Minibinder mutants against an LprI-like domain protein

The target was the lysozyme inhibitor LprI-like N-terminal domain-containing protein.

Target sequence: MFKYSNLILLIPMLLIFNHCKAQSDTIDNQSKSTIEVRADIAKKLTESKSELEKIYKEAVEFLDSIETSDTQNYKTYLIQSQNGWKNYCEGKCKIAEYESRDAAQGGFAFYNLCMTELNEKRTTELKNLLMEWKSEFDN

Starting minibinder sequence: MTEQEKQDIQAISPEALARTLDALQEVLDSGNASQAGLDYYEKNKPTFFAIKEKNEKGIPFTEEEYIVLANLMHYAFGIGEPD

The two are predicted to dock like this:
Amino acid sequence: MFKYSNLILLIPMLLIFNHCKAQSDTIDNQSKSTIEVRADIAKKLTESKSELEKIYKEAVEFLDSIETSDTQNYKTYLIQSQNGWKNYCEGKCKIAEYESRDAAQGGFAFYNLCMTELNEKRTTELKNLLMEWKSEFDN
Amino acid sequence: MTEQEKQDIQAISPEALARTLDALQEVLDSGNASQAGLDYYEKNKPTFFAIKEKNEKGIPFTEEEYIVLANLMHYAFGIGEPD
Repeated sequence: MFKYSNLILLIPMLLIFNHCKAQSDTIDNQSKSTIEVRADIAKKLTESKSELEKIYKEAVEFLDSIETSDTQNYKTYLIQSQNGWKNYCEGKCKIAEYESRDAAQGGFAFYNLCMTELNEKRTTELKNLLMEWKSEFDN
Repeated sequence: MTEQEKQDIQAISPEALARTLDALQEVLDSGNASQAGLDYYEKNKPTFFAIKEKNEKGIPFTEEEYIVLANLMHYAFGIGEPD
């Protein structure tokens, strides 16, 4: 069986990659089963979601800790932006899922990878925004 | 659960399976699954922890334990998405 990659069932790790990445042609610990690949993807999504929720909560709490009309306006806009961002992510990642619906891994892996990337980018955005707000509203 | 799914689980080294079970627990404890998956996890949590212990001790799983493990992997790892 040539291509292991869609096997074992559907989602073998493919493929040989130069020397830096041996595709499981040996039994060593670097081989990844389909199950292990799926587990890694799910774990990374969970971690990225948790980190984003943490920074979002920190930003809201910072704005609430300072009682000015400016910080409360920023809080309103932050909440609005986060809700819109969630809707954007859902649509974008469903497109990625649908585009790959016939892939050996199934589209669900691509939805999860898409969401992980977006979570990481948004986390960086919110960290930068919070840092700017902390500089602006220094006690 | 198919025989192929069982064979796939059996092919995973005990060390890799331990990491996979830890990831499974992290995903499910964080609530990152459908409600059906979270309900299944709560109902079968004792079996899940028995699976972890057996893997650590090198004890073979029962048929029921393989079924529970395959279902948890389905719910937690992005399979079995929505209806």

All structures and binding outcomes here were predicted by computation, and none came from an assay.

Upon A23→F + V27→Q, the complex was predicted to form less readily than with the starting design, which remained the incumbent. Both positions lay in binder helix 2. A23 had rested against target K43, and the phenylalanine also reached A39 and A42, while Q27 traded valine's nonpolar contact with target A42 for a hydrogen bond to T46. Binder D8 picked up target I35, but binder E26 left target K43 and binder N32 lost its hydrogen bond to T46. The larger side chains may have displaced interactions worth more than those they added.

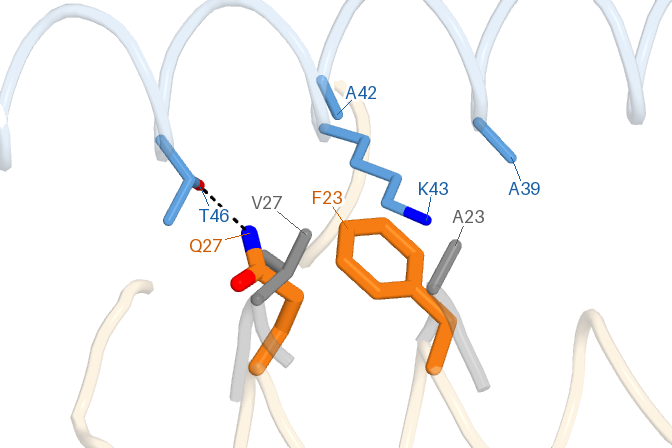
A23→F + V27→Q beside target A39, A42, K43 and T46, with old side chains in gray, new ones in orange and target residues in blue. Dashes in these pictures mark polar contacts in a single prediction; some don't hold up in repeat predictions, and the text doesn't count them.

If tested, Q4→D was expected to come out about level with the incumbent. Neither glutamine nor aspartate at this site in binder helix 1 held a lasting contact with the target. The modelled pose shifted, for no reason evident from the contacts, and the mutation was not kept.

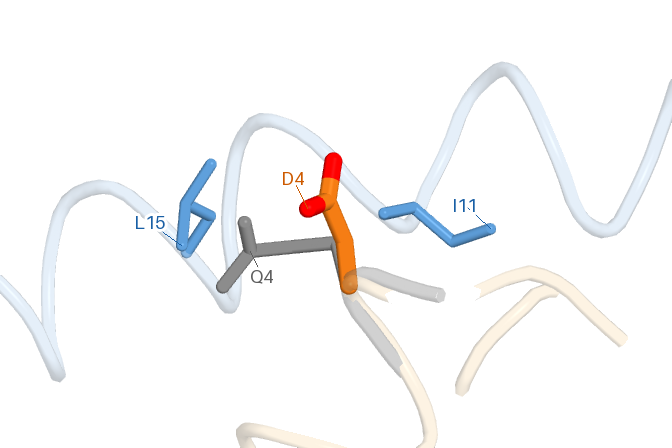
Q4→D with target I11 and L15, the old binder overlaid on the new pose.

Of the incumbent and the Q4→E + E81→S mutant, neither was clearly the better predicted binder. Binder position 4 again made no stable contact. In the binder's C-terminal loop, E81 had only grazed target F108, and serine gave up that touch at little apparent cost. Both mutations were set aside.

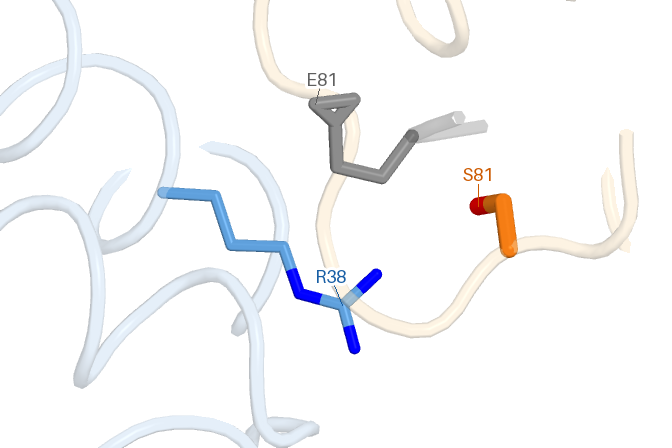
E81→S with target R38, the old binder overlaid on the new pose.

Applied to this binder, I9→F was predicted to be severely detrimental to binding. I9, in binder helix 1, had just brushed target I35, and with phenylalanine there the binder could not be placed reliably on the target. So slight a contact did not explain so large a loss, although a rigid ring may have fitted poorly into the space around isoleucine. I9 stayed.

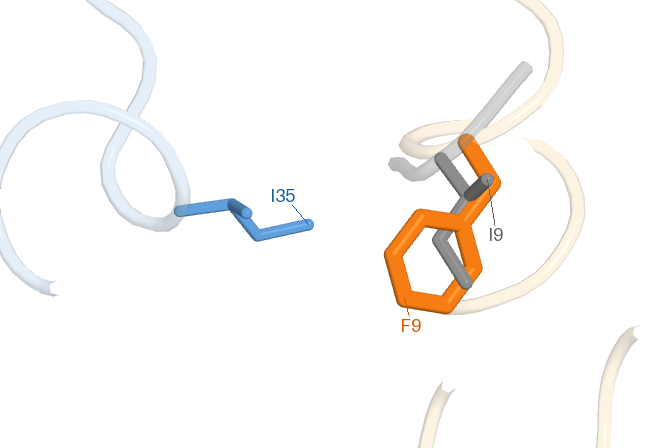
I9→F near target I35, the mutant overlaid on the earlier design's pose.

Given E26→N, the mutant was expected to fall short of the incumbent in binding. E26, in binder helix 2, had lain against target K43 with its negative charge close to that of target E47. Asparagine removed the like-charge pairing but made only a glancing contact with target T46. Relieving the repulsion was apparently not enough when the replacement was short and polar, and the mutation was dropped.

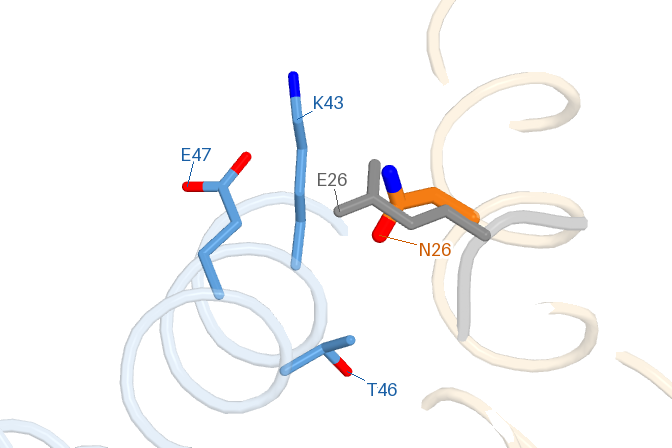
E26→N beside target K43, T46 and E47.

Upon Q4→R, the complex was predicted to form about as readily as before, and the incumbent stood. Arginine, like glutamine, found no consistent partner on the target. Acidic, neutral and basic residues had now performed alike at binder position 4, suggesting that its charge mattered little.

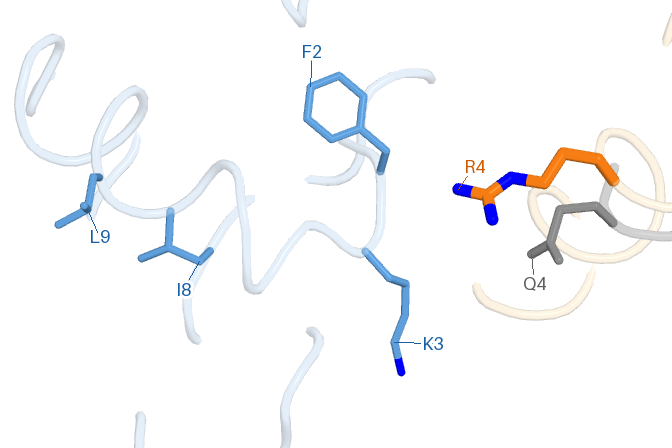
Q4→R with target F2, K3, I8 and L9.

If tested, E26→L was expected to come out ahead of the incumbent. Leucine settled against target T46, in place of glutamate's contact with target K43 and its unfavorable approach to E47. Asparagine had also removed the charge yet fared worse, so the gain probably depended on leucine's nonpolar surface, which suits the methyl group of a threonine. This mutant became the incumbent.

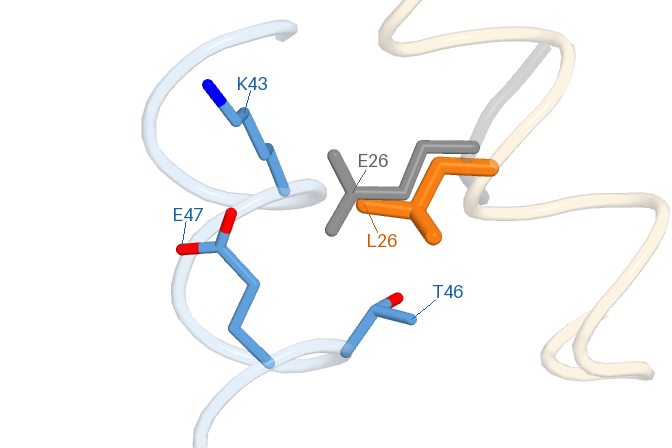
E26→L beside target K43, T46 and E47.

Of the incumbent and the T20→L mutant, the better predicted binder was the incumbent. T20, in binder helix 2, had lightly touched target I35, E36 and A39. Leucine pressed more firmly on I35 and E36, and binder R19 gained a salt bridge to E36. Farther along the helix, however, binder A23 and L26 lost their contacts with target K43 and T46, respectively. Extra length at one point may have eased the rest of the helix away, and the mutation was not kept.

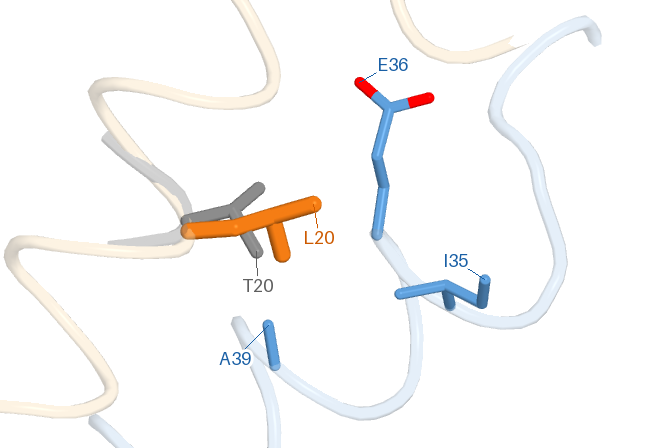
T20→L beside target I35, E36 and A39.

Applied to the incumbent, A16→I was predicted to be detrimental to binding. Alanine at this site in binder helix 2 had only skimmed target E36, whereas isoleucine made full contact with it. A bulky hydrophobic group beside a carboxylate can exclude water without offering a polar partner, which may have been the cost here. A16 was retained.

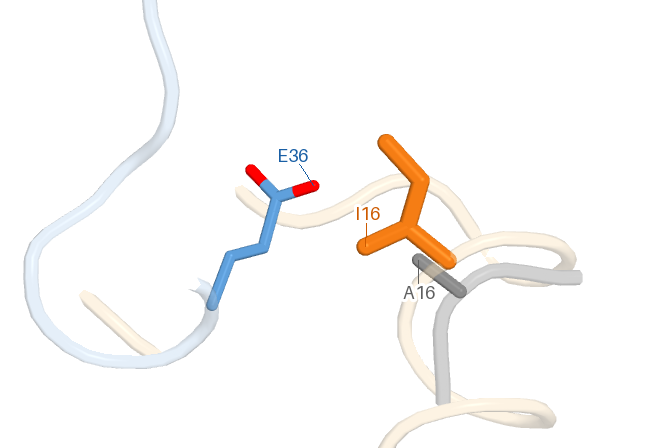
A16→I beside target E36.

Given I9→V + M73→W, the mutant was expected to bind less well than the incumbent. Valine lost the faint contact between binder position 9 and target I35. Tryptophan, in binder helix 4, leaned on I35 as methionine had, and binder T20 closed in on target I35, E36 and A39. The broad indole may have fitted less comfortably than flexible methionine, or the shorter valine may have left a gap. The two effects could not be separated, and neither mutation was kept.

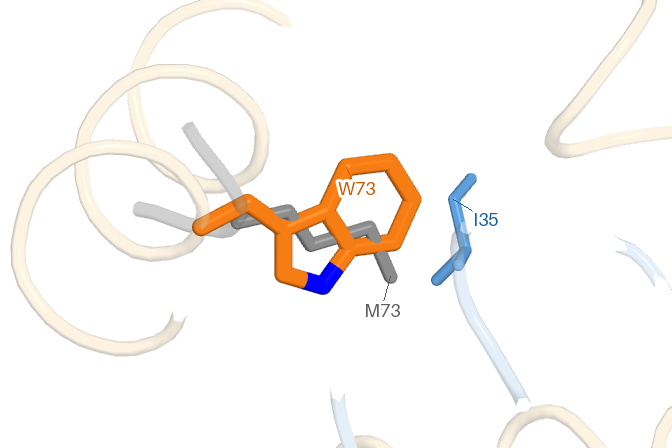
M73→W beside target I35.

Upon I12→L + S30→K, the complex was predicted to form more readily. In the binder loop before helix 2, I12 had contacted target I35, and leucine covered both I35 and E36. In helix 2, S30 had scarcely reached target T46, whereas lysine lay against it, plausibly through its long aliphatic stem. Binder R19 gained a salt bridge to target E36. In exchange, binder A23 and L26 parted from target K43 and T46, and binder N32 lost a hydrogen bond to target K49. Either mutation could have supplied the net gain, and both passed into the new incumbent.

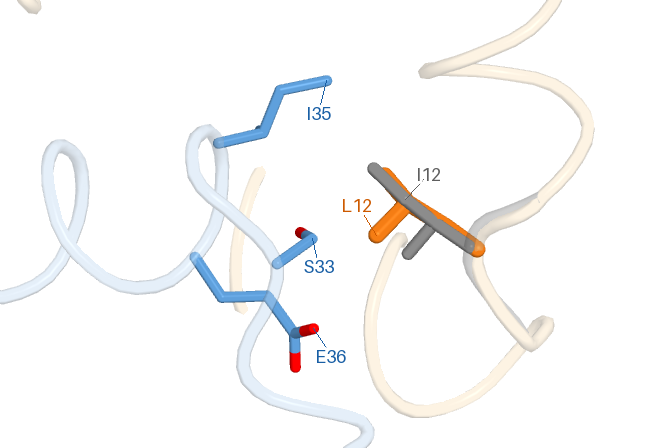
I12→L beside target S33, I35 and E36.

If tested, T20→V + G80→F was expected to finish ahead of the incumbent. Valine, about the size of threonine but without its hydroxyl, turned light touches on target I35 and E36 into close packing. In the binder's C-terminal loop, phenylalanine reached I35 from a position where glycine had made no lasting contact. Binder L26 regained target T46, and binder F77 added a backbone hydrogen bond to target R38. A fuller hydrophobic enclosure of I35, without the length of the earlier leucine at binder position 20, was a plausible explanation, though neither mutation was tried alone. The double mutant became the incumbent.

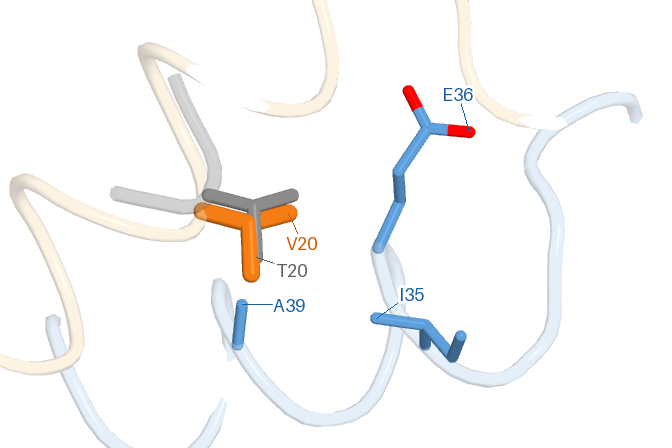
T20→V beside target I35, E36 and A39.

Given V27→M + G78→W, the mutant was expected to fall far short of the incumbent in binding. Methionine kept valine's contact with target A42. Tryptophan, in the binder's C-terminal loop, preserved glycine's backbone hydrogen bond to target R38 and spread across target I41, A42, F108, A109 and N112. These contacts did not account for the loss. The loop may have needed a conformation accessible mainly to glycine, or methionine may have crowded helix 2. Both were discarded.

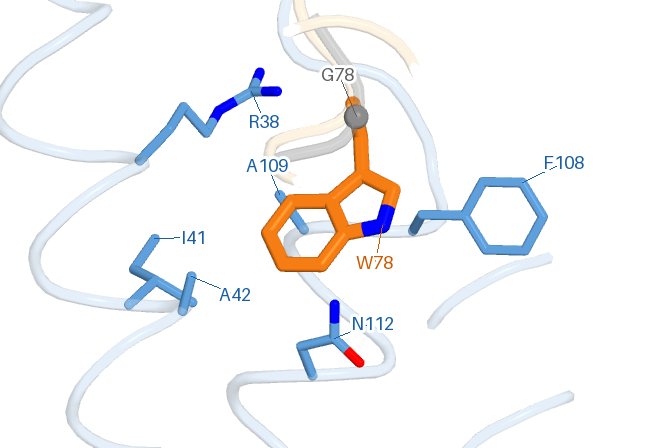
G78→W among target R38, I41, A42, F108, A109 and N112.

Applied together, L12→F + G78→D were predicted to be detrimental to binding and were not carried forward. Phenylalanine added target S33 to leucine's contacts with I35 and E36. Aspartate replaced glycine's backbone hydrogen bond to target R38 with a salt bridge, and nestled against R38 and F108. Binder F77 also lost its backbone bond to R38, binder I79 left target I35, and binder L26 moved from target T46 to K43. The new charge pair may not have repaid the disturbance to the loop, although the ring at binder position 12 could have shared the blame.

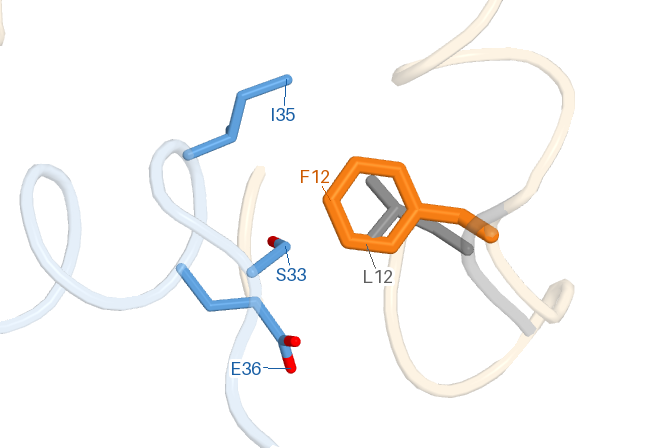
L12→F beside target S33, I35 and E36.

Of the incumbent and the P46→D + E81→S mutant, neither was predicted to bind appreciably better. Binder position 46, in helix 3, and position 81, in the terminal loop, had no persistent target contact before or after. Binder L26 slipped off target T46 without evident penalty, and the incumbent was unchanged.

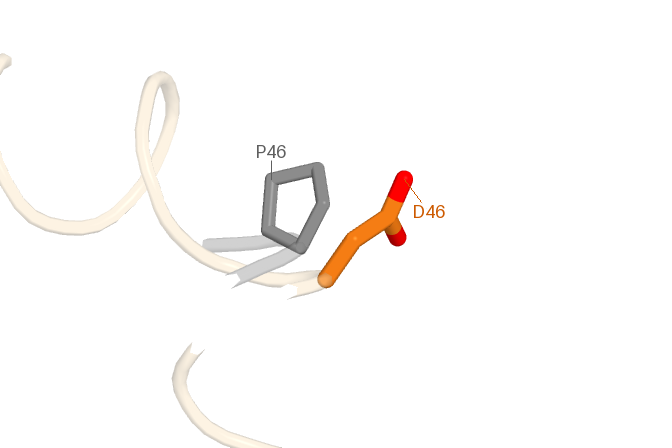
P46→D on the binder, with no target residue near enough to be drawn.

Upon L26→D + F77→V, the complex was predicted to form less readily. L26 had covered target T46 and E47, whereas aspartate gave up that packing and put a negative charge back near E47. F77, in binder helix 4, had spanned target R38, A39 and A42 and made a backbone hydrogen bond to R38, but valine merely grazed target A42 and L45. Binder G78 lost its own bond to R38, and binder L12 and I79 came off target I35. New contacts from binder V20, A23 and N32 did not compensate. Repulsion and the missing ring were both plausible causes, and the pair was rejected.

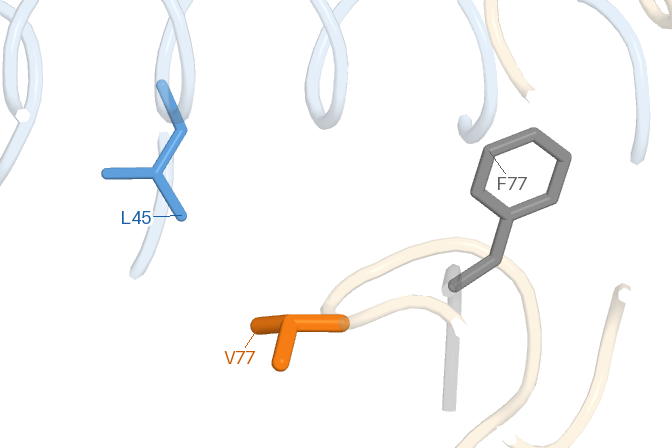
F77→V with target L45, the old binder overlaid on the new pose.

If tested, F77→Y + I79→D was expected to come out roughly level with the incumbent. Tyrosine kept the ring against target R38 and A39, gave up A42 and the backbone bond to R38, and reached target F108. It also formed a hydrogen bond to the backbone of target I35 and a backbone hydrogen bond with target N112. Aspartate exchanged isoleucine's contacts with target I35 and R38 for one with F108, while binder G78 and F80 let go of R38 and I35, respectively. Gains and losses appeared to cancel, and the incumbent stayed.

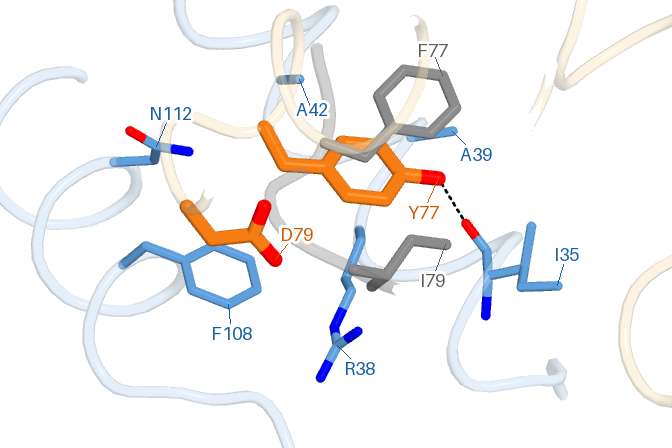
F77→Y + I79→D among target I35, R38, A39, A42, F108 and N112.

Between the incumbent and the L28→F + N32→D mutant, the binding predictions showed no clear preference. Position 28, in binder helix 2, did not steadily engage the target with either residue. In the following loop, aspartate kept asparagine's hydrogen bond to target T46 and added a salt bridge to target K49, while binder L26 also reached target K43. Surface salt bridges compete with water, which may be why this one brought no clear benefit. Neither mutation was adopted.

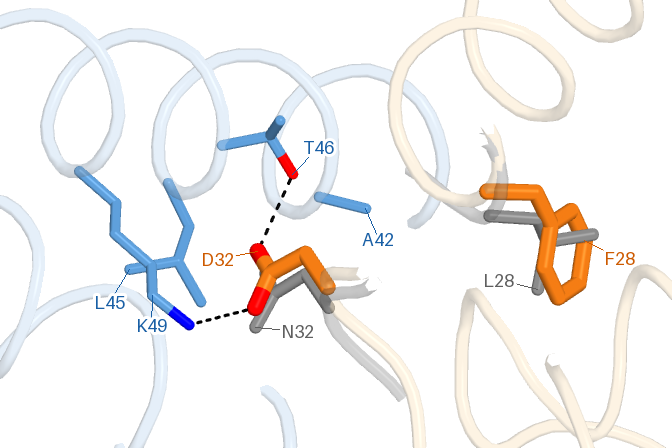
L28→F + N32→D with target A42, L45, T46 and K49.

Applied to the incumbent, A76→I + G78→Y was predicted to weaken binding. A76, in binder helix 4, had made faint contact with target A42 and F108, which isoleucine lost. Tyrosine lay against target R38 and F108 and hydrogen-bonded to R38, in place of glycine's backbone bond. As in the mutant carrying G78→D, binder F77 lost its backbone bond to R38 and binder I79 left target I35. This again suggested that a side chain at position 78 unsettled the loop, though its effect was never isolated. The pair was dropped.

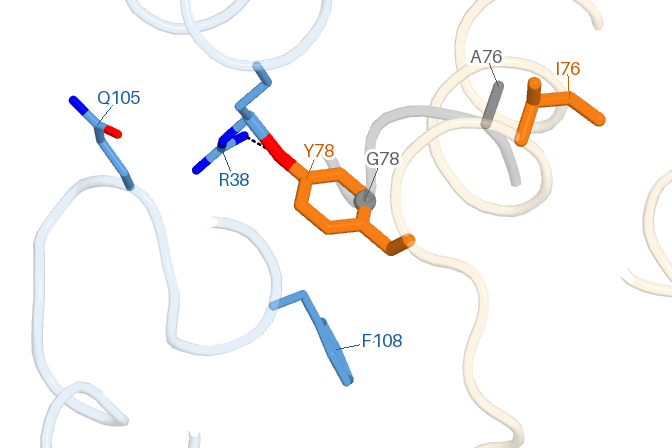
A76→I + G78→Y with target R38, Q105 and F108.

The best design overall carried I12→L + T20→V + E26→L + S30→K + G80→F. It was predicted to bind far better than the starting design, and its interface was modelled with confidence.

Final sequence: MTEQEKQDIQALSPEALARVLDALQLVLDKGNASQAGLDYYEKNKPTFFAIKEKNEKGIPFTEEEYIVLANLMHYAFGIFEPD

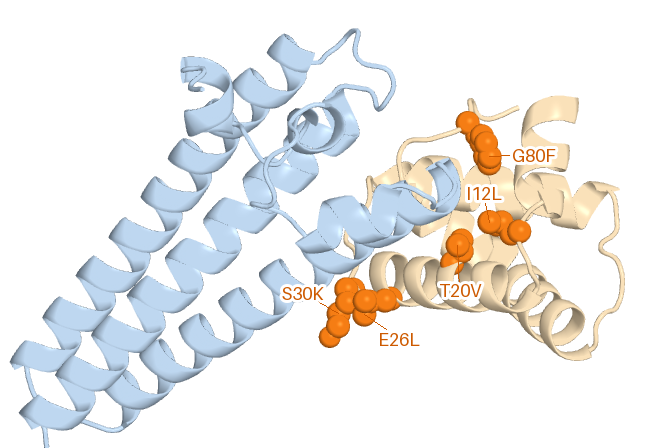
The whole final complex, with the target in pale blue, the binder in pale orange and the side chains that differ from the start as orange spheres.

Taken together, the predictions favored a binder that surrounded target I35 with hydrophobic side chains, here L12, V20, M73, I79 and F80, while binder R19 paired with the neighboring target E36. Along the target helix, they favored small binder residues, with A16 facing E36, A23 facing A39 and V27 facing A42. Near target T46 and E47, the clearest preference was for leucine at binder position 26, accompanied in the best design by binder K30 and N32 on T46. Target R38 appeared best served by an aromatic ring at binder position 77 and glycine at 78, which in the best design both made backbone hydrogen bonds to it.

The predictions argued against an acidic or short polar residue at binder position 26, phenylalanine at 9, isoleucine at 16 and leucine at 20. On the weaker evidence of paired mutations, they also disfavored enlarging binder positions 23, 27 or 73, removing the ring at 77, or replacing G78. Changes at binder positions 4, 28, 46 and 81 seemed to matter little. Added contacts alone were a poor guide, since several mutants that touched more of the target were predicted to bind it less well.